Biochemist: The target is the UPF0310 protein SAMN05216219_2631 from Microbacteriaceae, possibly just one domain of it.

Its sequence is: MAIRYWLAVASRDHVRNAVDLGIAQVNHGTRPNLERMGDADGIVYYSPKTEYPEGDPLKQFTAIGRIAGTELYQALSMDWRPWRRRVDWDLTAEPAPIRPLLGSLEFTRNAPNWGYQLRAGLLELSRHDFEIVRDAMRRPSPDDRRYPEERHWL

The starting design, a 69-residue minibinder, is: SKAERRERAYGHFLTPAQLKAEVAVKNGTPEAAAGAEFLSMNSEQFRAAFEIFAAEDGDGKNDDDYYYQ

Co-folded model of the target and the binder:
């Protein structure tokens, strides 16, 4: 089966919590879009704000990883039971702003109102776009040449 | 409908609050006790409290906002 790639939208603070728990939730904890995701699919979070709805503008990709396994499961701590996928998040990834990438990303470069595509909270990315975001979040510093074989690969 | 908008607003608040509470409990932060208490509520208890705080105030949220968590 071909690997697919996903862009999910959440505030930075939500993403930090999702990464801490090793999970992804989309669309207010609904199931249908998570069901579209397969094992090892790429997933990246985009955060328009630091916190919703009262946060500051951010406009950064804030987490990147791979769907871990095929299981869909629900939160069990309350009777509010959002659906979740387990994710192997790249804990070495650094946030990357979207603005420098707008000319390179296929979903933005020919879409003057590209933000409209993000209203659903989930968008399927081309492999091309996922790789551009991955590289932007993994760009080595000038000093990374010291330890190239120790960098985490996606 | 008005009920559908209220349910979306409820989910928008509860979903990130639940994650925040789970992280606090997992990591044993100073907020862990408050988080554990929050996580013990059933949705009926929370819906009643949420309706008190979320009485429509005209904050200008529009239907075009992102649906995020």
């Amino acid at each position: 089966m071909a690997i697919r790639y996903w862009l999910a939208v959440a505030s930075r603070d939500h993403v930090r919590n999702a990464v801490d728990l090793g999970i992804a939730q989309v669309n207010h904890g609904t199931r249908p879009n998570l069901e579209r995701m397969g094992d090892a699919d790429g997933i990246v979070y985009y955060s328009p704000k630091t916190e919703y709805p009262e946060g500051d503008p951010l406009k950064q990709f804030t987490a990147i990883g791979r769907i871990a396994g095929t299981e869909l499961y629900q939160a069990l701590s309350m009777d509010w039971r959002p659906w979740r996928r387990r994710v192997d998040w790249d804990l070495t990834a650094e946030p990357a702003p979207i603005r420098p990438l707008l000319g390179s990303l296929e979903f933005t470069r020919n879409a003057p109102n590209w933000g409209y595509q993000l209203r659903a909270g989930l968008l399927e990315l081309s492999r091309h776009d996922f790789e551009i975001v991955r590289d932007a979040m993994r760009r080595p510093s000038p000093d990374d040449r010291r330890y190239p074989e120790e960098r985490h690969w996606l | 409908s008005k009920a559908e908008r209220r349910e979306r607003a409820y989910g928008h608040f509860l979903t990130p609050a639940q994650l925040k509470a789970e992280v606090a409990v997992k990591n044993g932060t100073p907020e862990a006790a408050a988080g554990a208490e929050f996580l013990s509520m059933n949705s009926e208890q929370f819906r009643a409290a949420f309706e008190i705080f979320a009485a429509e105030d005209g904050d200008g949220k529009n239907d075009d906002d992102y649906y995020y968590q």

What is the site like?

Structural biologist: It spans a target helix bearing H14, N17, D20 and L21, and loops around H28, Y52 and M78. All the structures and binding effects here are computed, not measured, and may be mistaken.

Biochemist: How does the binder fare with H12N+F46L?

Structural biologist: It comes out far ahead in the prediction and becomes the parent sequence. In the binder's first helix, N12 keeps the histidine's hydrogen bond to target H28 and adds packing against target Y52. In the third helix, L46 meets target M78, whereas phenylalanine has no steady partner. Smaller side chains may let the surfaces settle together, but neither change can be credited alone.

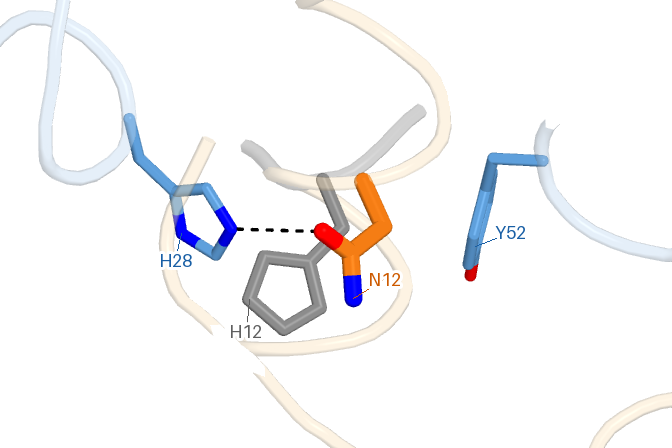
H12N beside target H28 and Y52, with the old side chain gray, the new one orange and target residues blue. Throughout, dashed lines are the polar contacts of just the one model drawn; the discussion ignores those that don't recur across predictions.

Biochemist: What about E22L, in the first helix?

Structural biologist: It is predicted to destabilize the complex severely. Binder E22 rests against target L21 and forms a salt bridge with target R84. Leucine offers hydrocarbon but no charge, which probably explains why this candidate has no reliable placement.

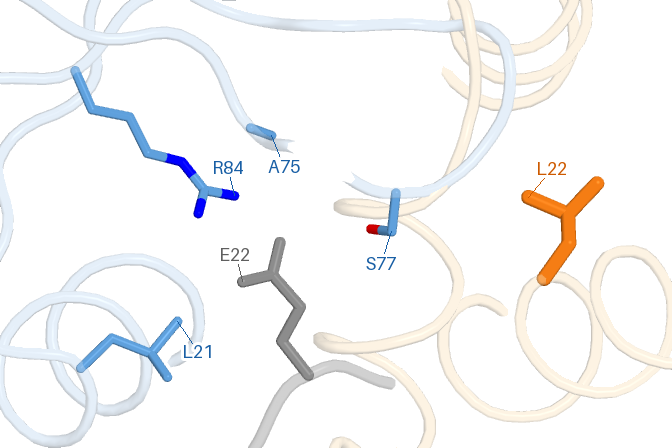
E22L overlaid on the parent's pose, with target L21, A75, S77 and R84.

Biochemist: And G11L, in the same helix?

Structural biologist: That is far inferior by the score. Binder G11 only grazes target H28, and with leucine no convincing complex emerges. Glycine has no side chain, so I infer that there is little room for bulk here.

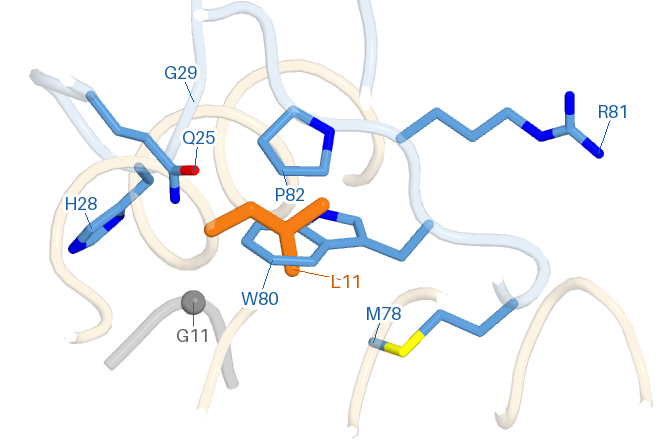
G11L overlaid on the parent's pose, with target Q25, H28, G29, M78, W80, R81 and P82.

Biochemist: What does K20T do?

Structural biologist: It is predicted to be harmless, without being an advance. This first-helix lysine hardly reaches target N17, while threonine hydrogen-bonds to it. Such a bond may merely replace one with water. The parent keeps K20.

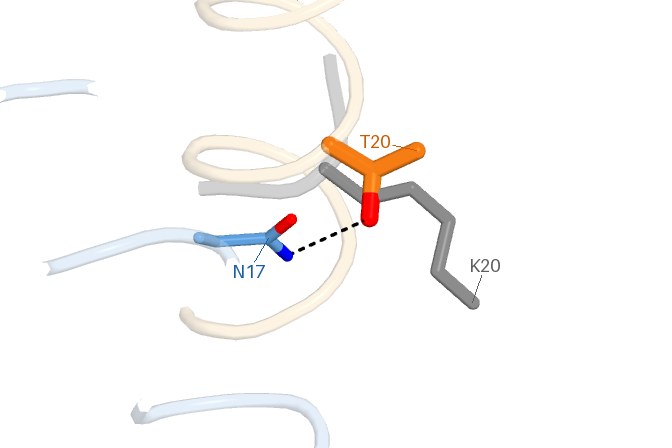
K20T next to target N17.

Biochemist: How about G11Y+V23N, both in the first helix?

Structural biologist: The pair is computed to be highly unfavorable. In the parent, G11 skims target H28 and V23 nestles against target N17, D20 and L21; the candidate cannot be placed with confidence. Bulk at position 11 could be enough, given G11L, so the effect of V23N remains unknown.

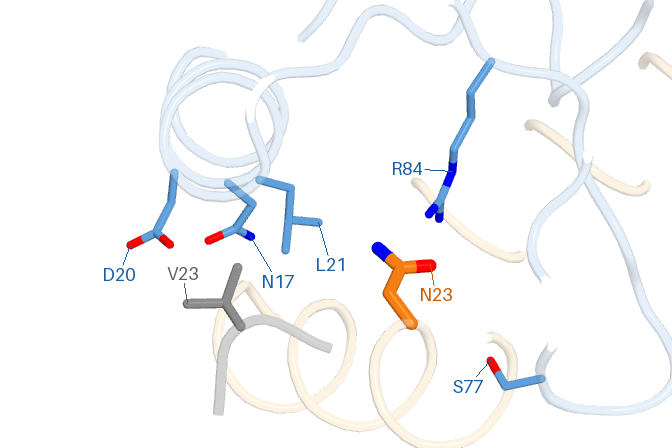
V23N overlaid on the parent's pose, with target N17, D20, L21, S77 and R84.

Biochemist: And L39I, in the second helix?

Structural biologist: It comes out far behind in the prediction. Binder L39 lies against target S77 and makes a backbone hydrogen bond with target M78, while the isoleucine candidate has no dependable arrangement. The two residues are the same size, but isoleucine branches nearer the backbone and may obstruct that close approach.

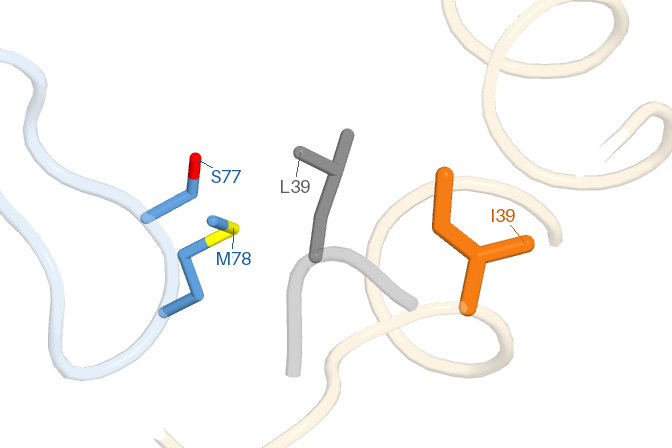
L39I overlaid on the parent's pose, with target S77 and M78.

Biochemist: What happens with S43Q, in the third helix?

Structural biologist: It is about level by the score, so S43 stays. Serine hydrogen-bonds to target D79 through both backbone and side chain, whereas glutamine simply leans on it. Binder L46 also gains contact with that aspartate, so packing may compensate for the lost bonds.

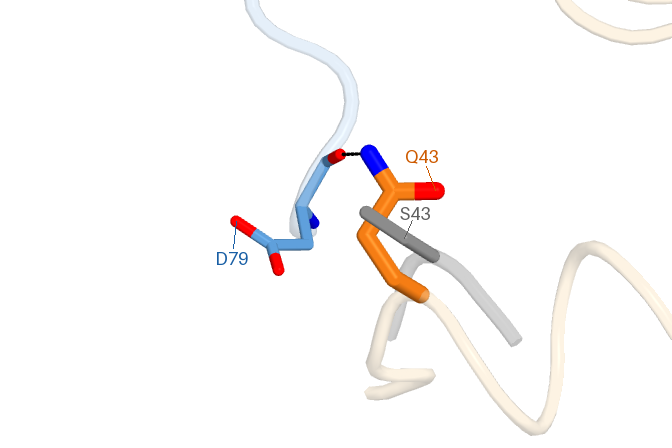
S43Q next to target D79.

Biochemist: And D57H, further along that helix?

Structural biologist: This change is predicted to be helpful, and it joins the parent sequence. Binder D57 puts a negative charge near the likewise negative target E54. Histidine instead hydrogen-bonds to E54 and packs against both it and target P53. Relieved repulsion and added contact plausibly outweigh the loss of backbone bonds from binder L39 and M41 to target M78 and D79.

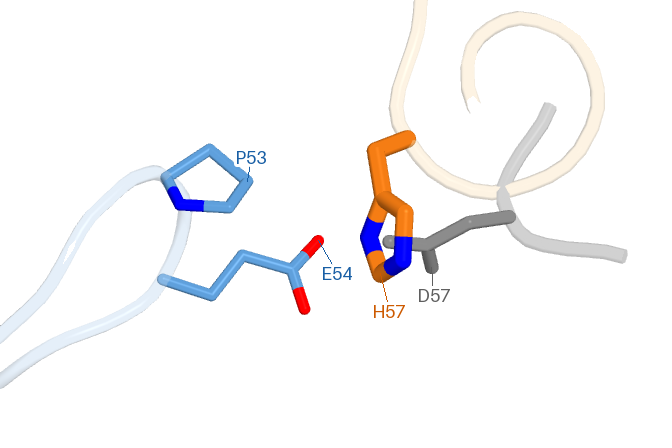
D57H beside target P53 and E54.

Biochemist: What does H57A do at that position?

Structural biologist: It is inferior by the score. Alanine scarcely reaches target E54 and gives up the histidine's packing and hydrogen bond. Since alanine is uncharged, removing the repulsion seems to be only part of what histidine offers.

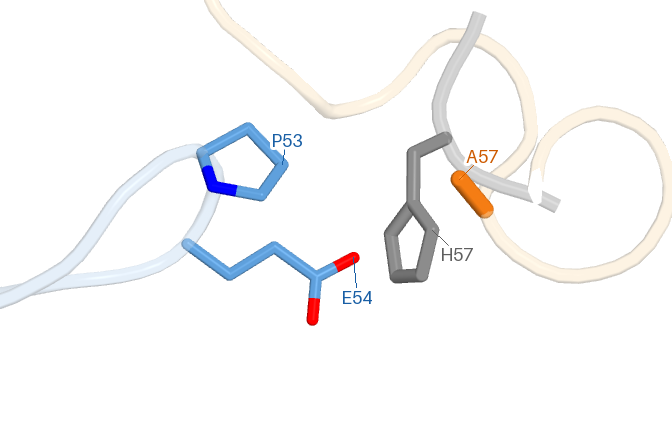
H57A beside target P53 and E54.

Biochemist: How about Q69M, at the tip of the binder's tail loop?

Structural biologist: The prediction is roughly a tie, and Q69 stays. Its backbone hydrogen bond with target H28 gives way to methionine packing against target G121. A chain end can probably trade one contact for another at little cost.

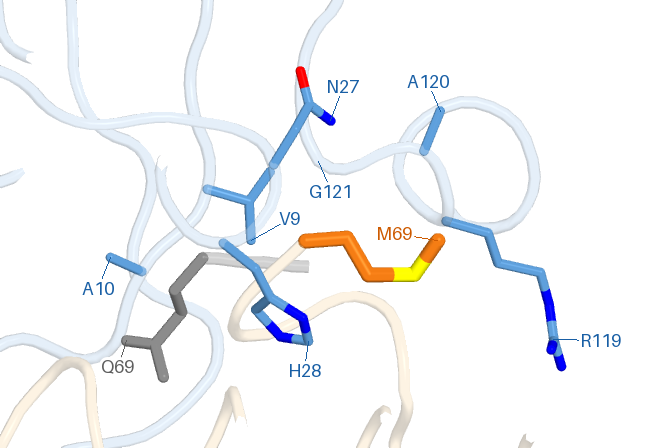
Q69M among target V9, A10, N27, H28, R119, A120 and G121.

Biochemist: And L19F+L39F?

Structural biologist: Together they are predicted to be very harmful. In the binder's first helix, L19 fits against target H14, N17, A18 and L21, while L39 in the second meets target S77 and M78. With the phenylalanines, no trustworthy complex appears. Either rigid ring might crowd its site, but the pair cannot tell us which.

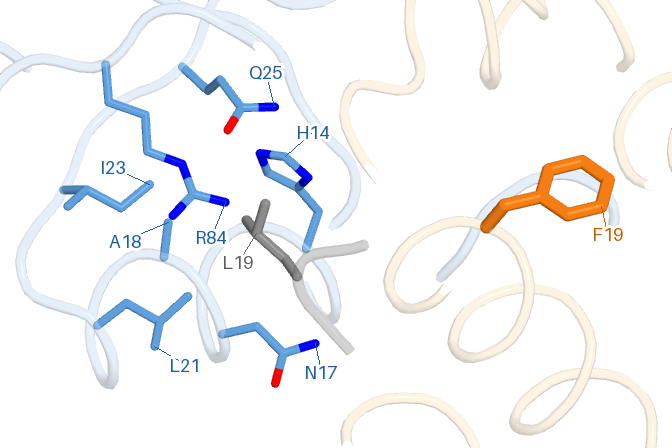
L19F overlaid on the parent's pose, with target H14, N17, A18, L21, I23, Q25 and R84.

Biochemist: What about L39R?

Structural biologist: Arginine is computed to be strongly unfavorable. It replaces the leucine touching target S77 and M78, and the binder's position becomes uncertain. A long, charged group is probably costly to bury against that loop.

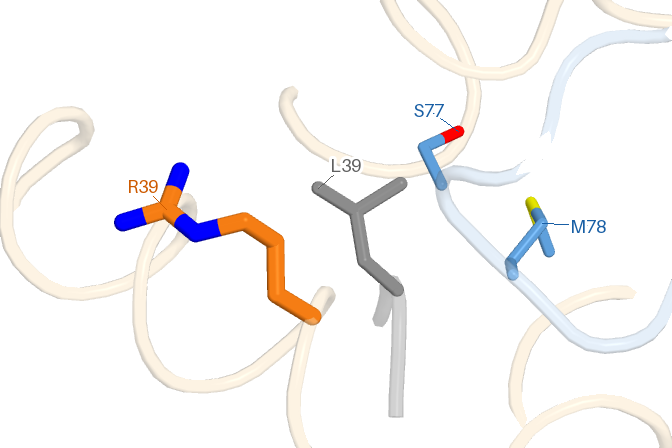
L39R overlaid on the parent's pose, with target S77 and M78.

Biochemist: How does A9I fare, in the first helix?

Structural biologist: It is essentially neutral by the score and is not kept. Alanine and isoleucine both just brush target Y52, suggesting a peripheral position where extra hydrocarbon finds little to cover.

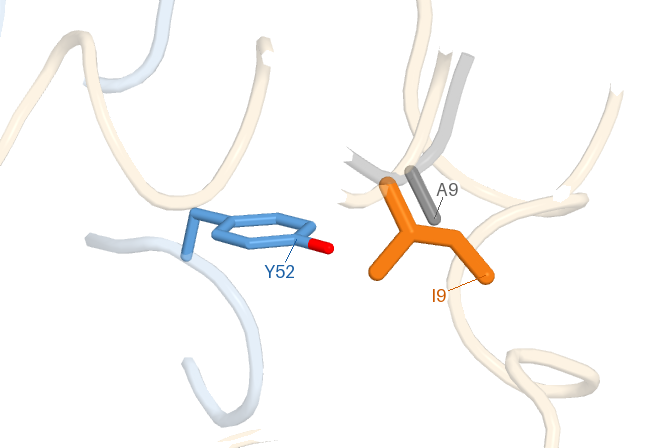
A9I near target Y52.

Biochemist: And H57Y, in the third helix?

Structural biologist: It comes out about even in the prediction, so H57 remains. Tyrosine preserves the packing against target P53 and E54 without the hydrogen bond. Taken with H57A, that suggests a ring's contact surface matters more than that particular bond.

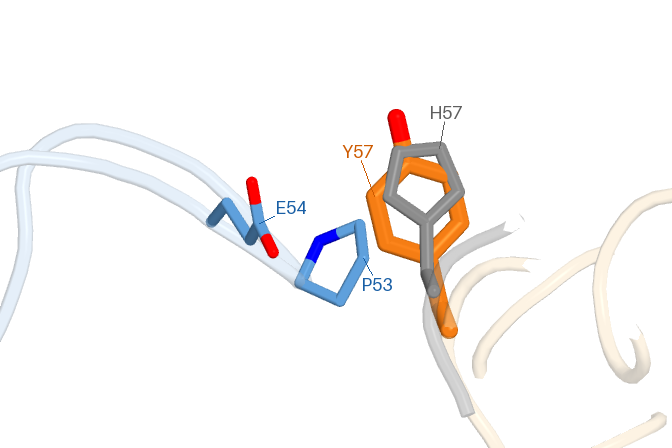
H57Y beside target P53 and E54.

Biochemist: What of V23Y+N27H, in the first helix?

Structural biologist: This candidate is predicted to destabilize the complex greatly. Binder V23 sits against target N17, D20 and L21, and binder N27 hydrogen-bonds to that same D20. With both replaced, no clear binding mode is found. Larger rings may push the helices apart, though their separate effects are unresolved.

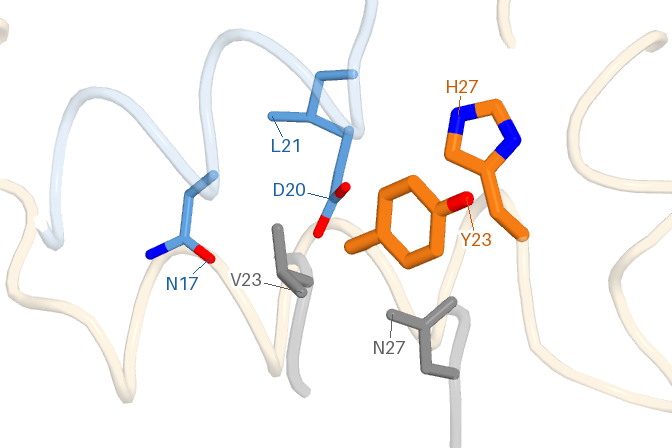
V23Y+N27H with target N17, D20 and L21.

Biochemist: And V23S?

Structural biologist: Serine is predicted to be harmless but brings no gain, and the parent keeps V23. It gives up valine's packing against target D20 and L21, still touches target N17, and hydrogen-bonds to N17 and D20. This partly polar patch apparently accepts a small side chain of either character.

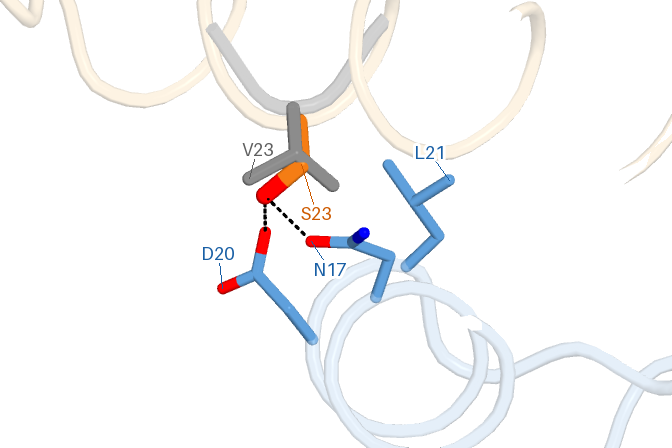
V23S with target N17, D20 and L21.

Biochemist: What does L39M do, in the second helix?

Structural biologist: It is superior by the score and is carried forward. Leucine packs against target S77 and M78; methionine keeps the S77 contact and makes a backbone hydrogen bond with M78. Elsewhere, binder Q18 and Y68 gain hydrogen bonds to target R84 and N27, respectively, while Q18 loses one to target W80. The M78 bond also returns with H57A, Q69M and A9I, so it is an incomplete explanation. I suspect that a flexible, unbranched, nonpolar chain follows this loop more easily.

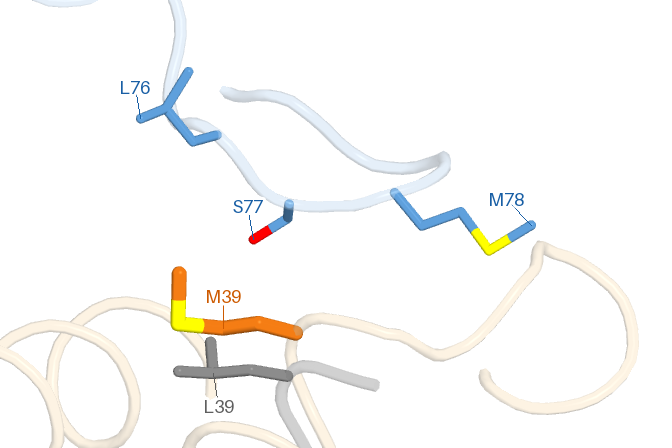
L39M beside target L76, S77 and M78.

Biochemist: Which candidate ranks highest overall?

Structural biologist: The one carrying H12N+L39M+F46L+D57H. It comes out far ahead of the start in the prediction, with a confidently modelled interface.

Its sequence is: SKAERRERAYGNFLTPAQLKAEVAVKNGTPEAAAGAEFMSMNSEQLRAAFEIFAAEHGDGKNDDDYYYQ

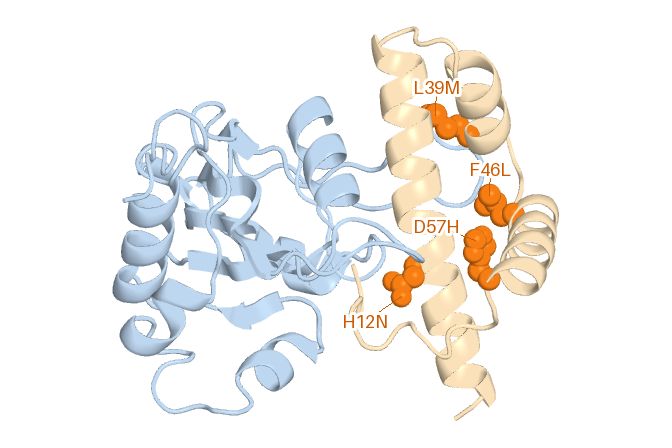
The whole final complex, with the target pale blue, the binder pale orange and side chains that differ from the start as orange spheres.

Biochemist: So what does this target want from a binder?

Structural biologist: The predictions favor a first helix that lays L19 and a small residue at 23, valine or serine, against the target helix. Around them, binder E22 pairs with target R84, and binder K26 and N27 engage target D20. Binder N12 meets target H28 and Y52, while binder L14 and Q18 cover target W80. N12 and L46 are supported only as a pair, and L46 is not among the final contacts.

At binder position 39, the predictions prefer methionine, then leucine, against target S77 and M78. At 57 they prefer a ring, histidine or tyrosine, against target P53 and E54. Binder positions 9, 20, 43 and 69 tolerate the substitutions tried.

They argue against bulk at binder position 11, leucine in place of the acid at 22, isoleucine or arginine at 39, and aspartate or alanine at 57. Paired rings at 19 and 39, or at 23 and 27, are also strongly disfavored.